# Editing a minibinder against copper nitrite reductase

The starting design is a 68-residue minibinder that lays two helices across the plastocyanin-like domain of copper-containing nitrite reductase from Pseudomonas chlororaphis. Every structure and binding outcome here is computed, with nothing measured.

Target: GGAEGLQRVKVDLVAPPLVHPHEQVVSGPPKVVQFRMSIEEKKMVIDDQGTTLQAMTFNGSMPGPTLVVHEGDYIELTLVNPATNSMPHNVDFHAATGALGGAGLTQVVPGQEVVLRFKADRSGTFVYHCAPQGMVPWHVVSGMNGALMVLPRDGLRDPQGKLLHYDRV

Starting binder: NRAYFEEAYSIIYDIMKEIVDETIRLSKEKMAKEEYEGVIPPKVFEKIFDYQMRLYEENLLRLFGLDN

Predicted starting complex, target first:
């Protein structure tokens, strides 16, 4: 397809509030950005009063990791549902254009994994979330949501045209 | 910087708020029908929403260089 022969880059994800390293400005051909997320069903404390939730998470955090790519890049996401989980899960990316954001292509039962591929063809802020048929609100509210940032290739700029200085950890 | 943050935050907030409101509505509907399996109380949904939005806010502040 359109990604054949492109440079492939694996990105190690980090939990919010951290953001994985990335370049502000890119040039040359687009890249295939490879992410791997394992679904974790776990108990989490959600306030300073000790309130707990049986959370369902992308990669162990609620919300899931923020993904950063550039306009024109391809995303190659491996989604893992470990055998120790109790429920089927999937992922839907609002950034993916066309008929399917991934929910119908990424259903995984415990013990399975799947690879979702799509092009990030518009810059912007987008949400990804679990979207199981008939259960969407429950999985999302319980932790299965995150953000995808598709940056312009020439970087984010202030009104004077200067690149924004921001944390790239 | 601030404009990028506000736009990104509002996109996430609007989506998450809509989903939380729908989840609360469904939770109340199930409770009225005495269908308690998998039901999280409405007050707990508000805490879950606040928890996640605080992390989104901090995450976006870092991303856009406003975390000082």
């Amino acid at each position: 397809g359109g990604a054949e022969g492109l440079q492939r880059v694996k990105v190690d994800l980090v939990a919010p509030p951290l953001v994985h390293p990335h370049e502000q400005v890119v040039s040359g051909p687009p890249k295939v950005v490879q992410f791997r997320m394992s679904i974790e069903e776990k108990k989490m404390v959600i306030d300073d009063q000790g309130t707990t939730l049986q959370a369902m998470t992308f990669n162990g955090s609620m919300p899931g990791p923020t993904l950063v790519v550039h306009e024109g890049d391809y995303i190659e996401l491996t989604l893992v549902n470990p055998a120790t989980n109790s429920m089927p899960h999937n992922v839907d990316f609002h950034a993916a254009t066309g008929a399917l954001g991934g929910a119908g292509l990424t259903q995984v039962v415990p013990g399975q994994e799947v690879v979702l591929r799509f092009k990030a063809d518009r810059s912007g802020t987008f949400v990804y979330h679990c979207a199981p048929q008939g259960m969407v609100p429950w999985h999302v509210v319980s932790g299965m949501n995150g953000a995808l940032m598709v940056l312009p290739r020439d970087g984010l700029r202030d009104p004077q045209g200067k690149l924004l200085h921001y944390d790239r950890v | 910087n601030r404009a990028y943050f506000e736009e990104a935050y509002s996109i996430i907030y609007d989506i998450m708020k809509e989903i939380v409101d729908e989840t609360i509505r469904l939770s109340k509907e199930k409770m009225a029908k005495e269908e308690y399996e998998g039901v999280i109380p409405p007050k707990v949904f508000e805490k879950i929403f606040d928890y996640q939005m605080r992390l989104y806010e901090e995450n976006l502040l870092r991303l856009f260089g406003l975390d000082n």

The binder's first helix runs from target Thr125 toward the target helix bearing Pro137, Trp138 and Val141. Its second helix begins with a salt bridge to target Asp47, hydrogen-bonds to target Asn145 midway, and ends with Leu63 and Phe64 against target Met149.

Each mutant is built on and compared with the reference, the best design so far.

## N1Y

Is the N1Y mutant expected to keep, gain or lose binding?

Result: Likely to lose binding. At the binder's tip, tyrosine retains asparagine's contact with target Leu164 and also reaches target Asp158. These contacts do not explain the loss, and the edit is dropped.

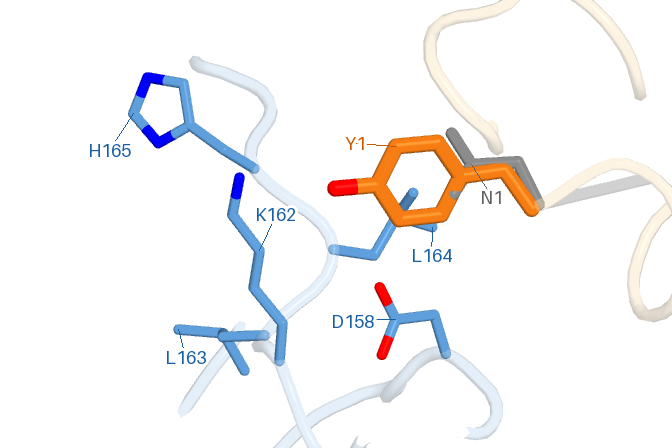
N1Y near target Asp158 and Leu164, with the old side chain gray, the new one orange and target residues blue. Dashes in these pictures mark polar contacts in a single prediction; the text goes by what most predictions agree on, which may be fewer bonds.

## A8L, I48K and F64S

Could A8L, I48K and F64S give a tighter hold?

Result: No, a far looser hold is predicted. Binder Leu8 adds contact with target Met149, while Lys48 leaves target Ile46 and Met62 and hydrogen-bonds to target Gln54 and Ser142. Ser64 gives up phenylalanine's packing against target Met149 and Leu156. Uncovering that hydrophobic patch may be costly, though no edit is isolated. The reference stays.

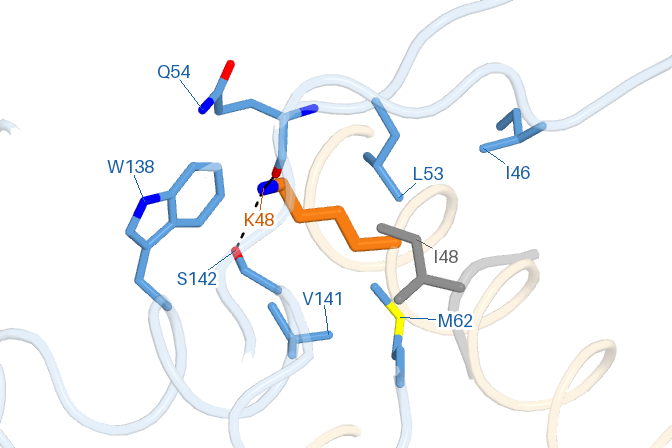
I48K among target Ile46, Leu53, Gln54 and Ser142.

## L55M and F64W

Is predicted binding worse or better with L55M and F64W?

Result: Worse. Binder Met55 keeps target Pro63 and adds Pro16, while Trp64 meets the same partners as phenylalanine. The contacts offer no clear cause, and neither edit is kept.

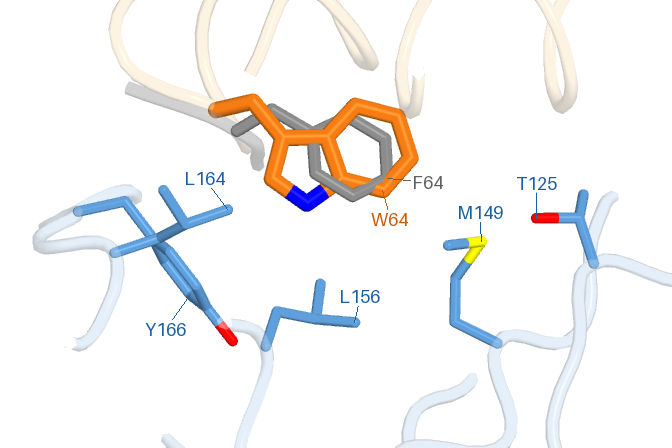
F64W beside target Met149 and Leu156.

## I48Q

Does I48Q make the modelled association less stable?

Result: No, stability is about the same. On the second helix, glutamine loses target Ile46 and Met62 but hydrogen-bonds to the backbone of target Val141, perhaps offsetting the lost packing. The reference retains isoleucine.

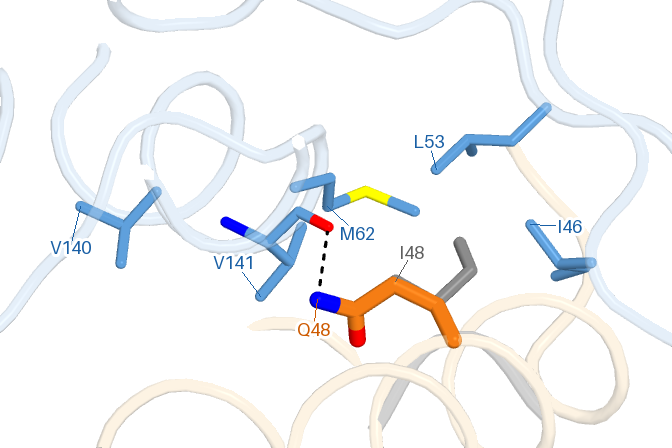
I48Q with target Ile46, Leu53, Met62 and Val141.

## F45H

If F45H were made, would binding suffer?

Result: No, predicted binding would actually improve. Binder Phe45 rests against target Trp138 and Val141, whereas the smaller, more polar histidine only grazes them. A large hydrophobic ring seems unnecessary here, although reduced contact does not itself explain the gain. This mutant becomes the reference.

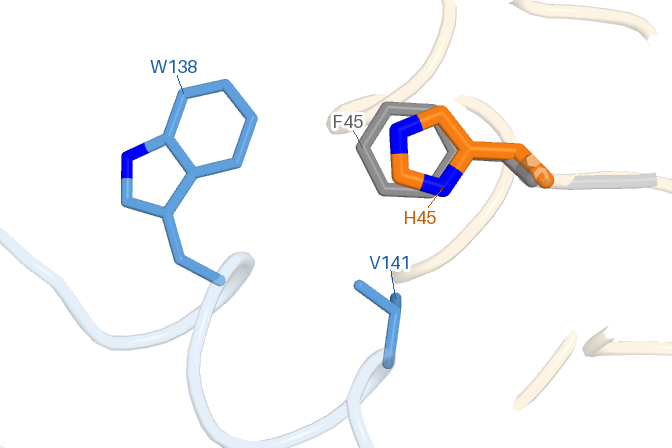
F45H next to target Trp138 and Val141.

## Y51R

Does Y51R damage the predicted interface?

Result: No, binding likely holds. Binder Arg51 stays against target Ile46 and replaces tyrosine's packing against target Met62 with a hydrogen bond to its backbone. Arginine's long stem may partly stand in for the ring. The reference is unchanged.

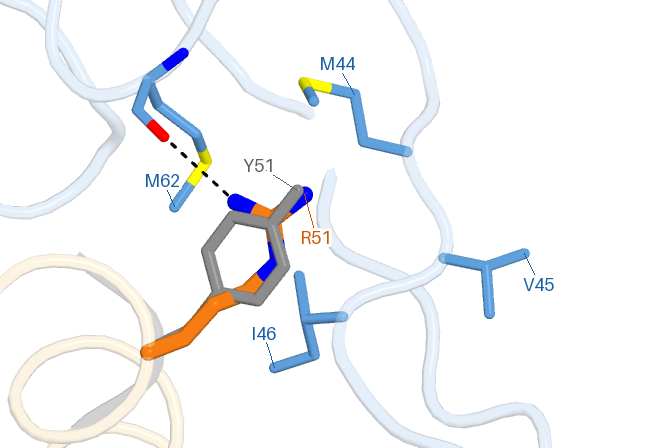
Y51R beside target Ile46 and Met62.

## H45R, K47Q and F64I

Should we expect H45R, K47Q and F64I to keep, gain or lose binding?

Result: Likely to lose a great deal. Binder Arg45 hardly reaches the target, Gln47 reduces the salt bridge with target Asp47 to a hydrogen bond, and Ile64 leaves target Met149 and Leu156 for Leu164. Lost charge pairing and displaced packing are both plausible causes. All three edits are discarded.

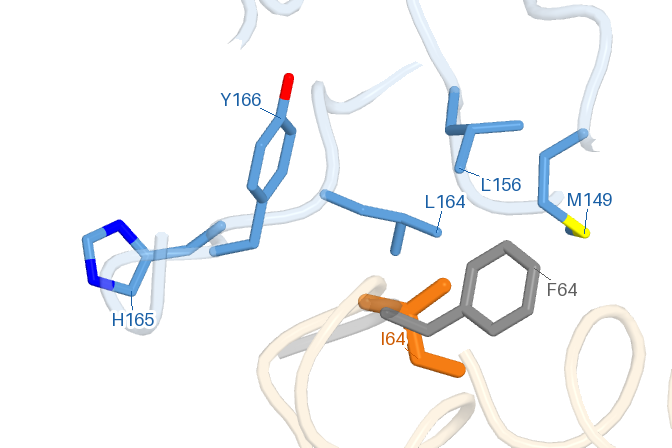
F64I among target Met149, Leu156 and Leu164.

## N1I, K47R and L63N

Could N1I, K47R and L63N tighten the binder's grip?

Result: No, the computed grip is much looser. Binder Ile1 adds contact with target Asp158. Arg47 trades the salt bridge for hydrogen bonds to target Gln49 and Thr51. Asn63 abandons target Val19 and Met149 and bonds to the backbone of target Pro17. The new polar contacts apparently cannot replace what is lost, and the reference stands.

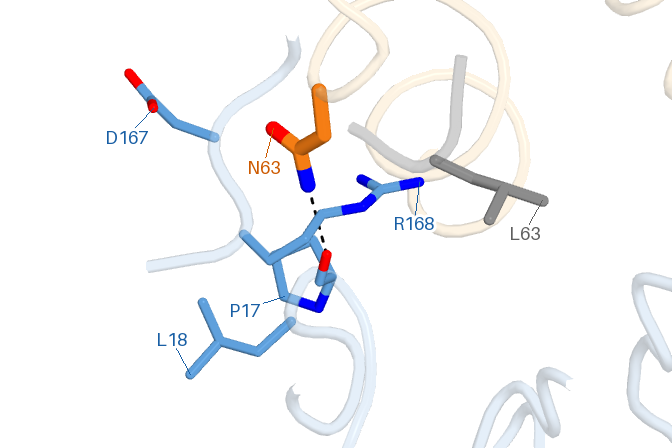
L63N near target Pro17 and Leu18, with the old binder laid onto the new pose.

## V44S, Q52N and G65L

Is binding better or worse with V44S, Q52N and G65L?

Result: Worse, by prediction. Binder positions 44 and 65 lose faint contacts with target Thr51 and Tyr166, respectively. The shorter Asn52 still bonds to target Asn145 but misses the backbone of target Val141. The blame cannot be divided, and none is carried forward.

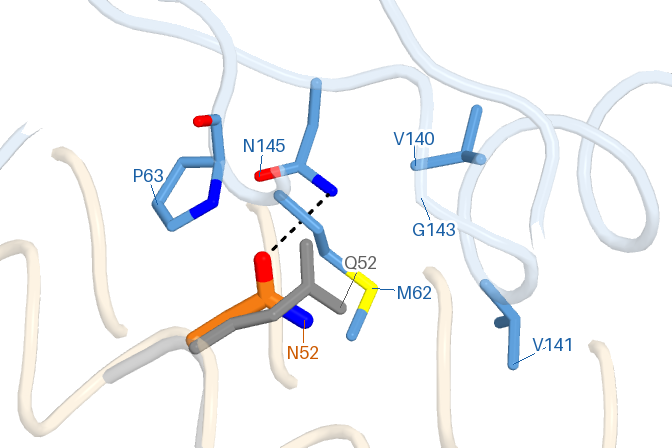
Q52N with target Met62, Pro63, Val141 and Asn145.

## R62E and L63I

Do R62E and L63I destabilize the association?

Result: Yes, it is predicted to be less stable. Binder Glu62 turns a like-charge encounter with target Arg168 into a salt bridge, but loses arginine's hydrogen bond to target Pro17 and contact with target Leu18. Ile63 keeps leucine's partners. Losing that loop contact, or changing the branching at 63, may outweigh the charge pairing. Both edits are dropped.

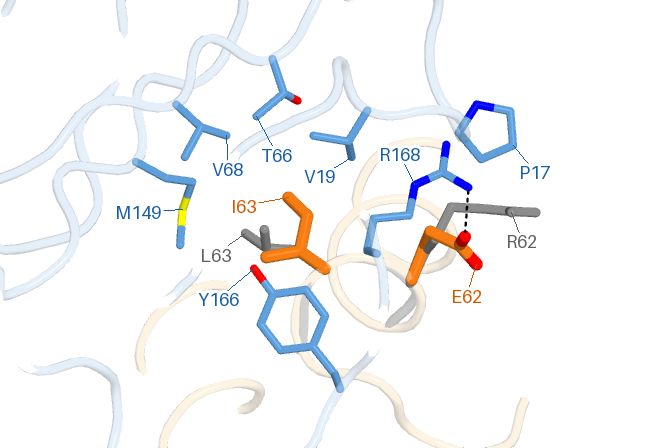
R62E and L63I near target Pro17, Val19, Met149 and Arg168.

## I15L, Q52H and G65K

Would binding suffer with I15L, Q52H and G65K?

Result: No, it is expected to hold steady. Binder Leu15 keeps target Val127 but loses His94, while Lys65 settles against target His165 and Tyr166. Like asparagine earlier, His52 bonds to target Asn145 but not Val141, suggesting that the latter bond is dispensable. The reference stays.

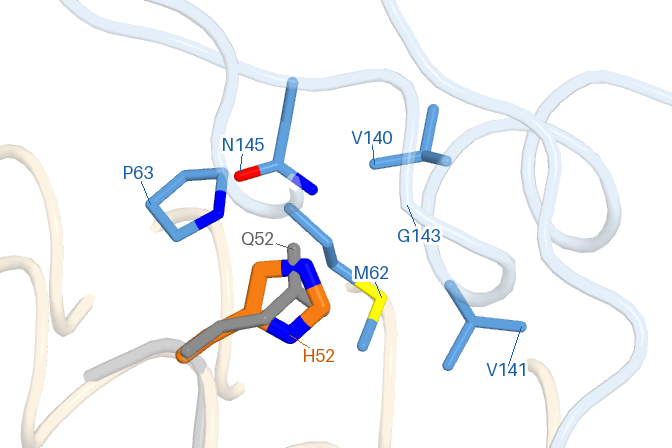
Q52H among target Met62, Pro63 and Asn145.

## E58R

Does E58R harm the modelled interface?

Result: No, binding likely holds. Either side chain at binder position 58 lies against target Pro17, so charge seems to matter little here. The reference keeps glutamate.

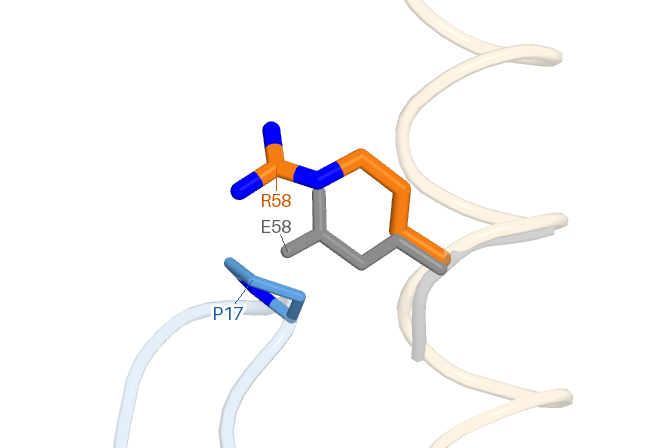
E58R beside target Pro17.

## M16Q and N59S

Are M16Q and N59S expected to keep, gain or lose binding?

Result: Likely to keep it. Binder Gln16 exchanges packing against target Val140 and Asn145 for a hydrogen bond to the latter. Ser59 retains the bond to target Pro17 but loses those to Leu18 and Thr66, so asparagine's network appears replaceable. Neither edit is adopted.

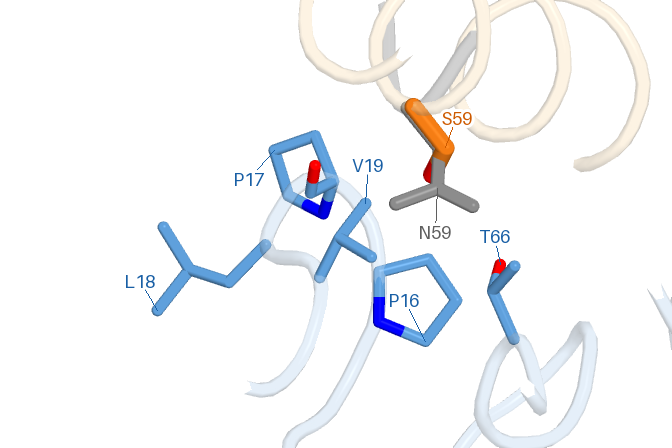
N59S with target Pro17, Leu18 and Thr66.

## T23Q and N59T

Could T23Q and N59T give a tighter hold?

Result: Yes, a tighter hold is predicted. The binder's longer Gln23 reaches target Pro137 and hydrogen-bonds to the backbone of target Trp138. Thr59 sheds asparagine's hydrogen bonds but stays against target Pro17, while binder Leu55 gains target Pro16 and Pro17. Either edit could be responsible, and both join F45H in the reference.

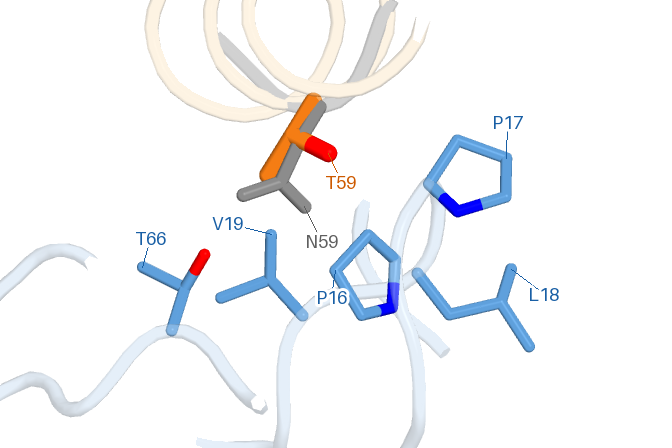
N59T beside target Pro16, Pro17 and Thr66.

## I19L and I48K

Is predicted binding worse or better with I19L and I48K?

Result: Neither; it is about the same. Binder Leu19 keeps target Pro137 and Val140. Lys48 loses target Ile46 but lies along Leu53, Met62 and Val141, presumably using its hydrocarbon stem. This tolerance hints that A8L or F64S drove the earlier loss alongside I48K, though the background differs. The reference is unchanged.

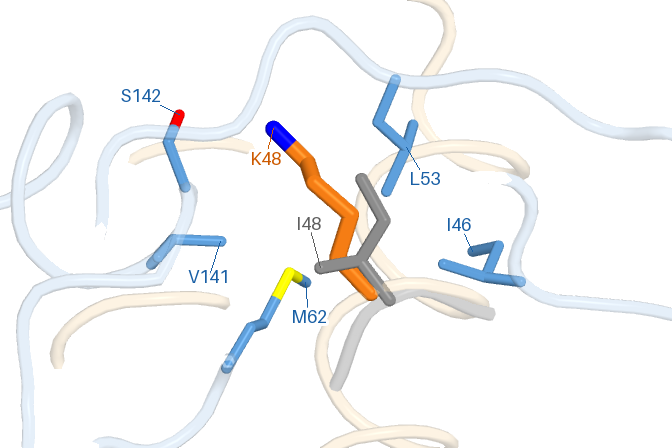
I48K among target Leu53, Met62 and Val141.

## I19F, H45A and E58L

Do I19F, H45A and E58L make the association less stable?

Result: No, the modelled association becomes more stable. Binder Phe19 keeps target Val140 and exchanges Pro137 for His129 and Val136. Ala45 only brushes target Val141, as histidine does, and Leu58 eases away from target Pro17. Binder Ile40 now meets target Trp138 and Val141. The ring's longer reach and this loop packing may both help, but no edit is isolated. All three enter the reference.

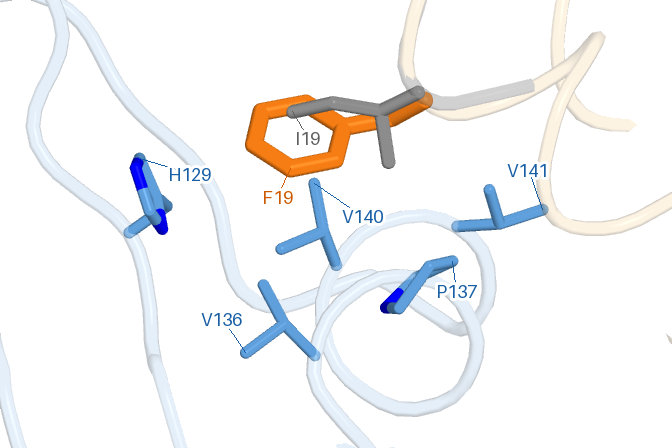
I19F with target His129, Val136, Pro137 and Val140.

## The resulting design

The best design carries I19F, T23Q, F45A, E58L and N59T, and is predicted to bind far better than the start.

Final binder: NRAYFEEAYSIIYDIMKEFVDEQIRLSKEKMAKEEYEGVIPPKVAEKIFDYQMRLYELTLLRLFGLDN

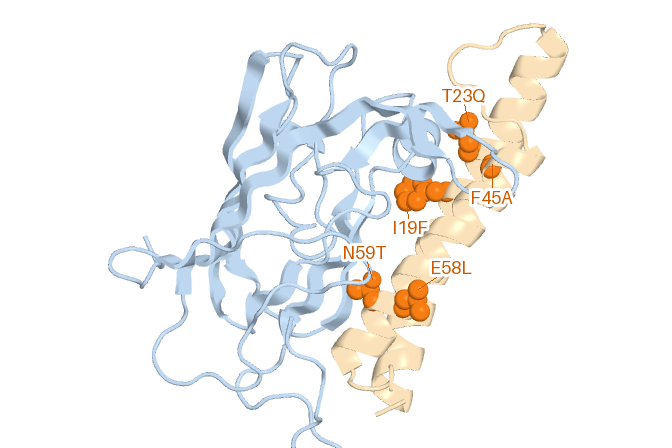
The final complex, target pale blue and binder pale orange, with side chains that differ from the start as orange spheres.

## What this target wants

The predictions favor hydrophobic cover at both ends of the interface. At one end, binder Leu63 and Phe64 cover target Val19, Met149 and Leu156. At the other, Phe19 and Ile40 meet the target's helix, with Gln23 adding a backbone hydrogen bond. Favored polar contacts include binder Lys47 paired with target Asp47, and Gln52 and Tyr56 bonded to target Asn145, although Tyr56 is never varied.

Binder positions 48 and 51 accept long polar side chains, 58 tolerates either charge, 59 can be threonine, and 45 can be small.

The predictions argue against tyrosine at binder position 1 and against replacing Lys47, Arg62, Leu63 or Phe64, though those four change only alongside other edits. Extra contacts alone are a poor guide, since even a new salt bridge can accompany weaker predicted binding.